A phenylalanine at the end of a helix was the landmark of this site: an aromatic side chain that much of the binder's surface lay against. It belonged to a low molecular weight protein-tyrosine phosphatase from Bacillota, one of a family of enzymes that remove phosphate from tyrosines. The binder was a minibinder of 91 residues, and single substitutions were tried in it one after another, each on the running best. Every structure and every binding outcome described here came from a structure prediction model; none was measured at the bench.

Target sequence: MKILLVCTGNTCRSPMAEGILKRLLPDCDISSAGIATQDGLSASENALLAMSEIGIDISAHKSRRISGDDAQNSDLILCMTRGHKMFFNNVKGNTFTLGEFAGVDEEVSDPYGAELDEYRACRDQLQRLLEIIAEKIKTQE
Starting binder sequence: SRVKNRLASLYDFGMEMYAESSAEVREDLLRSMAEFFFVIAERHGATLEEALEILREIAEEEREKNEFGLSDEDWDEAYDYIADYLRENFQ

The landmark was the target's F87. In the starting design, helix 1 and helix 2 of the binder lay across it. From helix 1 came L10, F13 and M17; from helix 2 came L29, S32, M33 and F36. Around this nonpolar center ran a more polar rim. The binder's S9 side chain hydrogen-bonded to the backbone of the target's I35 and T37, R6 did the same to A36, and E16 to G68. N5 rested on Q38, and far along helix 2, R43 formed a salt bridge with D110 while lying against Y112.

The first mutant carried E16D, midway along helix 1. By the model's reckoning, it was a weaker binder than the starting design, which stayed the running best. E16 had used its side chain to hydrogen-bond to the backbone of the target's G68. Aspartate keeps the negative charge but is shorter, so it may have been less able to hold that contact. The model did not settle on a reliable placement for this mutant, so the idea could not be checked against its contacts.

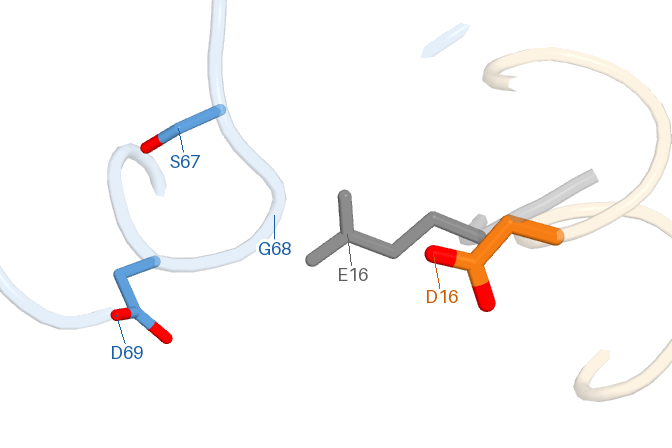
Close-up of E16D, with the old side chain in gray, the new one in orange and the target's S67, G68 and D69 in blue. Only one of the repeated predictions is pictured each time, with dashes for its possible hydrogen bonds; the text counts only contacts that most of the models share.

The next mutant carried G14D, also in helix 1. It was expected to bind the target much more weakly than the running best, and was not carried forward. G14 had made only a glancing contact with the target's F87. Aspartate would bring both bulk and negative charge close to that aromatic ring, a plausible reason for the large predicted loss. Here too the model gave no dependable pose, so the new contacts remained unknown.

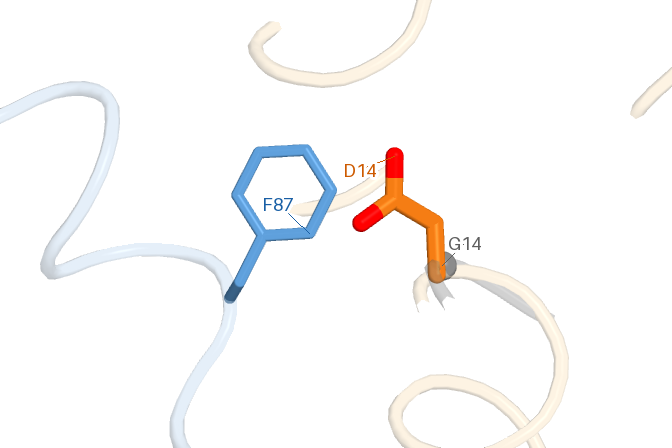
Close-up of G14D near the target's F87, with the variant laid onto the earlier design's pose.

The next mutant carried E20G, at the far end of helix 1. Introduced into this binder, the substitution was a large predicted improvement for binding, and it became part of the running best. The E20 side chain had only grazed the target's N89. With glycine there, the binder's own backbone at position 20 hydrogen-bonded to N90. Losing a bulky, charged side chain probably made room for that closer approach. Elsewhere, the S32 side chain gained a hydrogen bond to the backbone of G83, while S9 lost its bond to the backbone of I35.

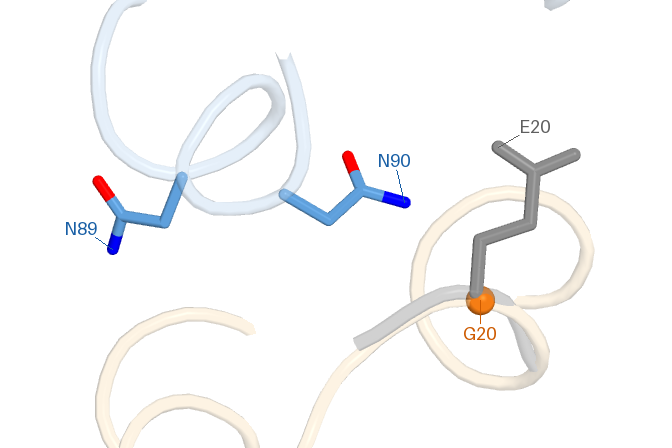
Close-up of E20G, with the target's N89 and N90.

The next mutant carried V25Q, early in helix 2. The predicted effect of the substitution on binding was favorable, and Q25 joined G20 in the running best. V25 had rested against the target's N89 and could offer it nothing but nonpolar contact. Q25 kept that contact and added a side-chain hydrogen bond to the N89 backbone. The likely reason for the gain was that a polar side chain suited this polar spot better. M17 also came to rest on F88, while S32 gave up its contact with M86.

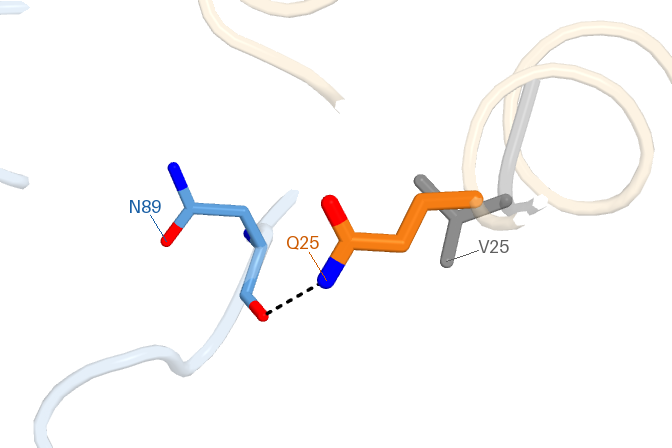
Close-up of V25Q, with the target's N89.

The next mutant carried R6Q, in the first part of helix 1. For this binder, the substitution was predicted to be neutral, and the running best kept its arginine. The R6 side chain had hydrogen-bonded to the backbone of the target's A36. Q6 made the same kind of bond and also lay against A36. Arginine's positive charge therefore seemed unnecessary here, since an uncharged polar side chain could do the same work.

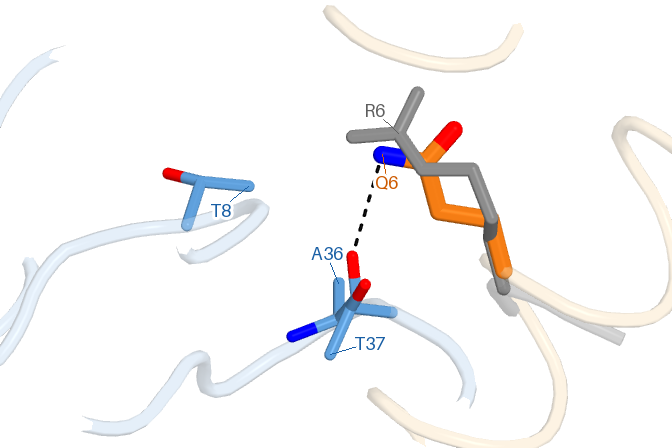
Close-up of R6Q, with the target's T8, A36 and T37.

The next mutant carried F13Y, in the middle of helix 1. Seemingly, its predicted affinity for the target was lower than that of the running best, which was left unchanged. F13 had been surrounded by the target's I35, I66, S67, F87 and F88. Y13 kept I66, S67 and F87 but lost I35 and F88, and the neighboring M17 lost F88 as well. Tyrosine is nearly the same shape with a polar hydroxyl added, which probably fitted poorly among such nonpolar neighbors. New contacts from S32 to G83 and M86 did not make up the difference.

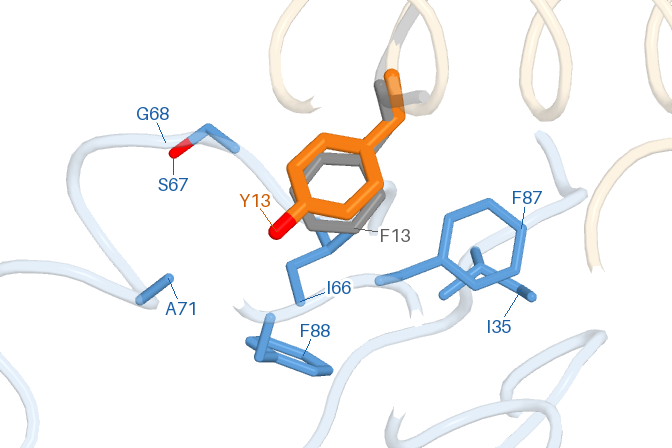
Close-up of F13Y, with the target's I35, I66, S67, G68, A71, F87 and F88.

The next mutant carried F13L, at the same position. By the model's reckoning, it was a weaker binder than the running best, so F13 stayed. L13 still reached the target's I35, I66 and F87 but no longer touched S67 or F88. Leucine is nonpolar but smaller and not aromatic, so it probably filled the space less well. The surroundings shifted too: L10 lost its backbone-to-backbone hydrogen bond with I35, and E16 its bond to G68, while the backbone of S9 gained one to R65. Those changes arrived together, so their separate weights could not be told apart.

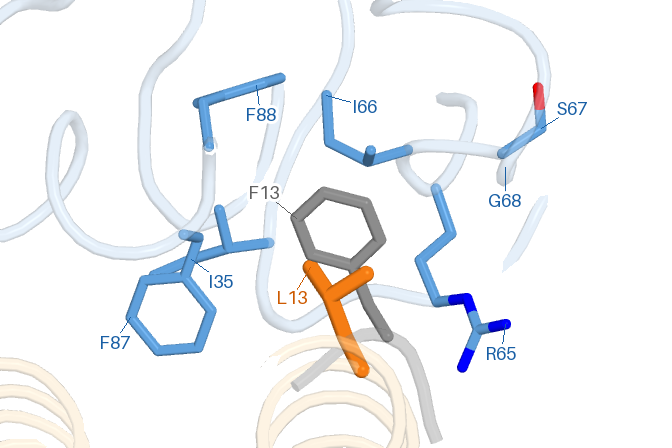
Close-up of F13L, with the target's I35, R65, I66, S67, G68, F87 and F88.

The next mutant carried L10E, one helical turn before F13. It was expected to bind the target far more weakly than the running best, and was set aside. L10 had lain against the target's I35, A36 and F87, with its backbone hydrogen-bonded to the backbone of I35. Glutamate would put a negative charge among those nonpolar side chains, which probably accounts for the large loss. The model found no pose it could stand behind, so the fate of the backbone bond was unclear.

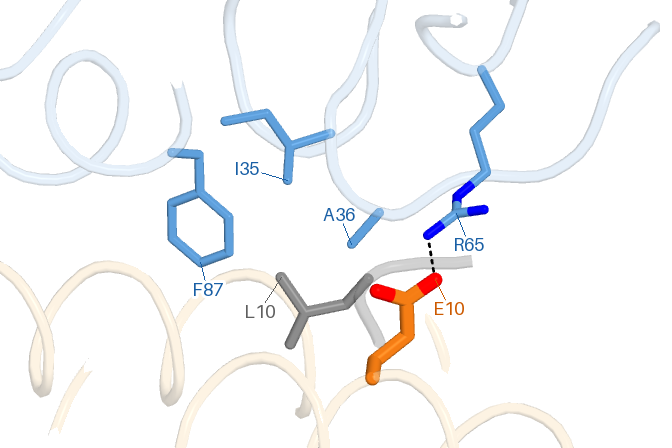
Close-up of L10E, with the target's I35, A36, R65 and F87.

The next mutant carried F36S, in helix 2. Introduced into this binder, the substitution was a predicted setback for binding, and the running best kept F36. The phenylalanine had spread over the target's I35, G83, H84 and F87. S36 kept only a faint contact with F87, and L10 lost its hold on I35. The simplest inference was one of size: serine is too small to cover the surface that the aromatic ring had covered.

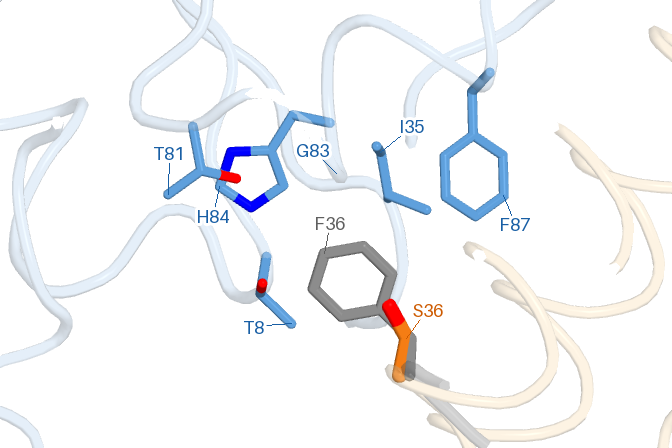
Close-up of F36S, with the target's T8, I35, T81, G83, H84 and F87.

The next mutant carried F36N, at the same position. The predicted effect of the substitution on binding was strongly detrimental, and F36 again stayed in place. N36 made slight contact with the target's T8, I35, G83 and F87, in place of the broad packing of the phenylalanine, and M17 lost its contact with F88. A small, polar side chain was probably a poor replacement for a large aromatic one. The contacts did not show why asparagine fared worse than serine, since it touched more of the target.

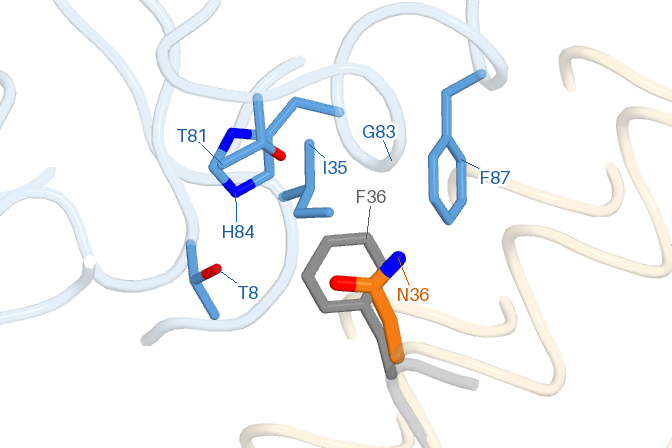
Close-up of F36N, with the target's T8, I35, T81, G83, H84 and F87.

The next mutant carried S21M, in the loop between the two helices. For this binder, the substitution was predicted to help binding, and M21 joined G20 and Q25 in the running best. S21 had done little more than skim the target's N89. M21 lay against F87, F88 and N89, and S32 gained contact with G83. A long, nonpolar side chain probably helped by covering more of the two exposed aromatic residues.

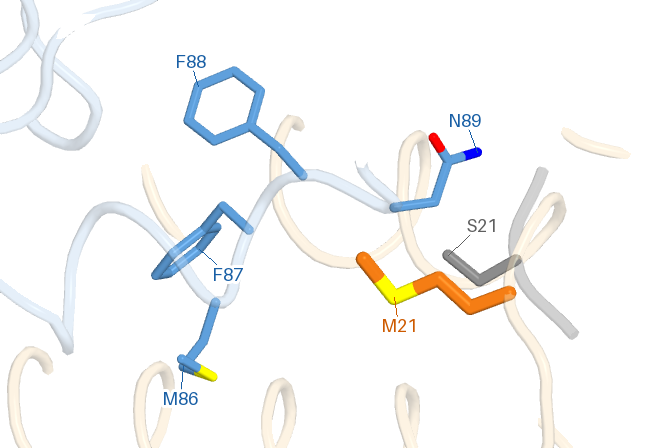
Close-up of S21M, with the target's M86, F87, F88 and N89.

The next mutant carried E16D once more, this time alongside G20, Q25 and M21. Seemingly, its predicted affinity was the same as that of the running best, which kept E16. The glutamate's hydrogen bond to the backbone of the target's G68 was gone, and D16 only brushed that residue. In this background the bond appeared to contribute little. The contacts did not explain why the same substitution had looked harmful in the starting design.

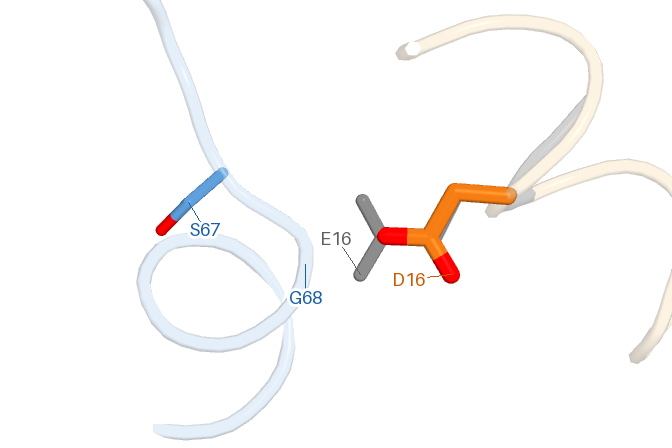
Close-up of E16D in the later background, with the target's S67 and G68.

The next mutant carried R43M, toward the far end of the interface on helix 2. By the model's reckoning, it was as good a binder as the running best, which was not changed. R43 had formed a salt bridge with the target's D110 and lain against Y112. M43 could not form the salt bridge but kept its place against Y112. That remaining nonpolar contact may have been enough to offset the lost charge pairing.

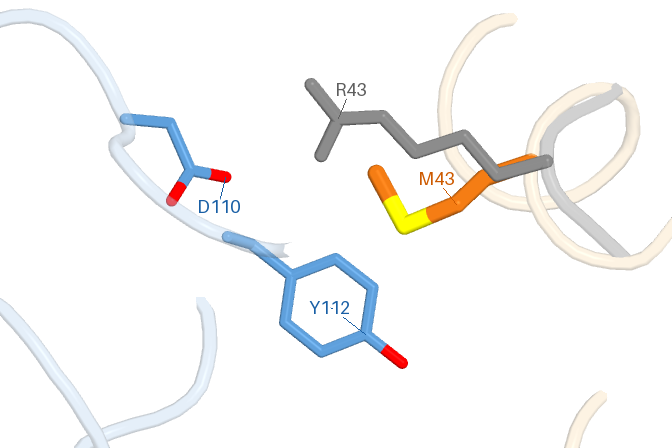
Close-up of R43M, with the target's D110 and Y112.

The next mutant carried R2L, near the start of helix 1. It was expected to bind the target just as tightly as the running best, and R2 was retained. The arginine had scarcely met the target's Q38, whereas L2 rested on it. Nearby, N5 exchanged its packing against Q38 for a hydrogen bond to it, and R6 came up against T37. These small gains at the edge of the site seemed to add nothing noticeable.

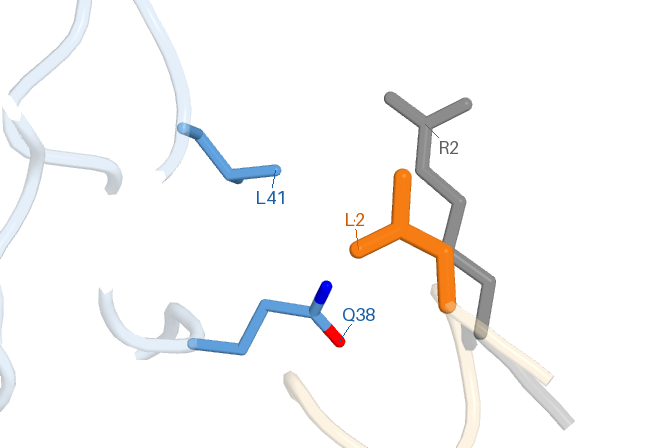
Close-up of R2L, with the target's Q38 and L41.

The next mutant carried E16Q. Introduced into this binder, the substitution was predicted to be a neutral change for binding, and E16 stayed. Q16 is as long as glutamate but uncharged. It lost the hydrogen bond to the backbone of the target's G68 and touched S67 and G68 only lightly. As with aspartate in this background, neither the bond nor an exact side chain seemed to matter much.

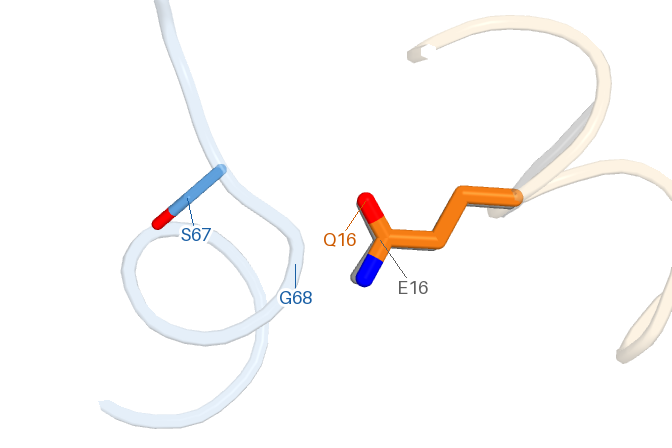
Close-up of E16Q, with the target's S67 and G68.

The next mutant carried S32D, in helix 2. The predicted effect of the substitution on binding was detrimental, and the running best kept its serine. The S32 side chain had hydrogen-bonded to the backbone of the target's G83 and lain against G83 and F87. D32 lost all of these and rested on M86 instead. A negative charge beside a nonpolar methionine was probably a poor exchange for a small polar group that fitted.

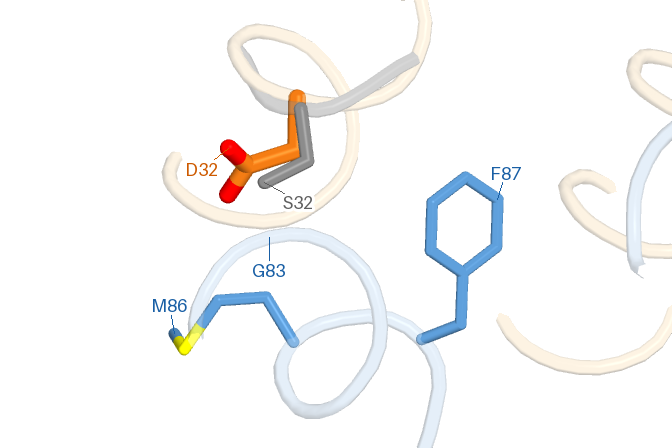
Close-up of S32D, with the target's G83, M86 and F87.

The overall best was therefore the starting design with E20G/S21M/V25Q, predicted to be a far stronger binder than the start.

Final binder sequence: SRVKNRLASLYDFGMEMYAGMSAEQREDLLRSMAEFFFVIAERHGATLEEALEILREIAEEEREKNEFGLSDEDWDEAYDYIADYLRENFQ

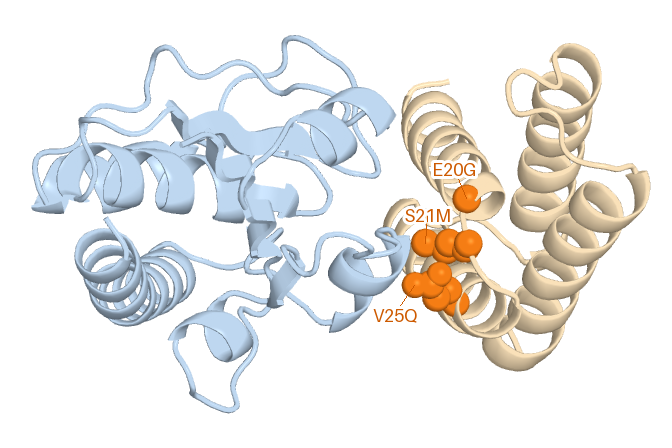
The whole final complex, with the target in pale blue, the binder in pale orange and the side chains that differ from the start as orange spheres.

Taken together, the predictions favored a binder that covered the target's F87 with large nonpolar side chains and kept charge away from it. Position 13 wanted phenylalanine itself: tyrosine, with its added hydroxyl, and the smaller leucine both fell short. Position 36 also favored a large aromatic, and both small polar replacements lost ground. At position 10 leucine was far better than glutamate, though no other nonpolar residue was tested. L29 and M33 also lay against F87, but were never varied.

Where the two helices meet, the predictions favored glycine at 20, a long nonpolar side chain at 21 to cover F87 and F88, and glutamine at 25 to hydrogen-bond to the backbone of N89. Each of these helped when added alone to the running best. The reason for the gain at 20 stayed less certain, because the bond to N90 that first appeared with it was not among the contacts of the final design. Position 32 favored a small polar serine beside G83 over aspartate, and position 14 favored glycine over aspartate.

The rim was more forgiving. Positions 2, 6 and 43 each accepted the one substitution tried there, and position 16 accepted two in the later background, although aspartate had looked harmful there at first. The predictions advised against acidic side chains at 10, 14 and 32, and against small polar ones at 36. Whether any of these designs binds in reality remained unknown.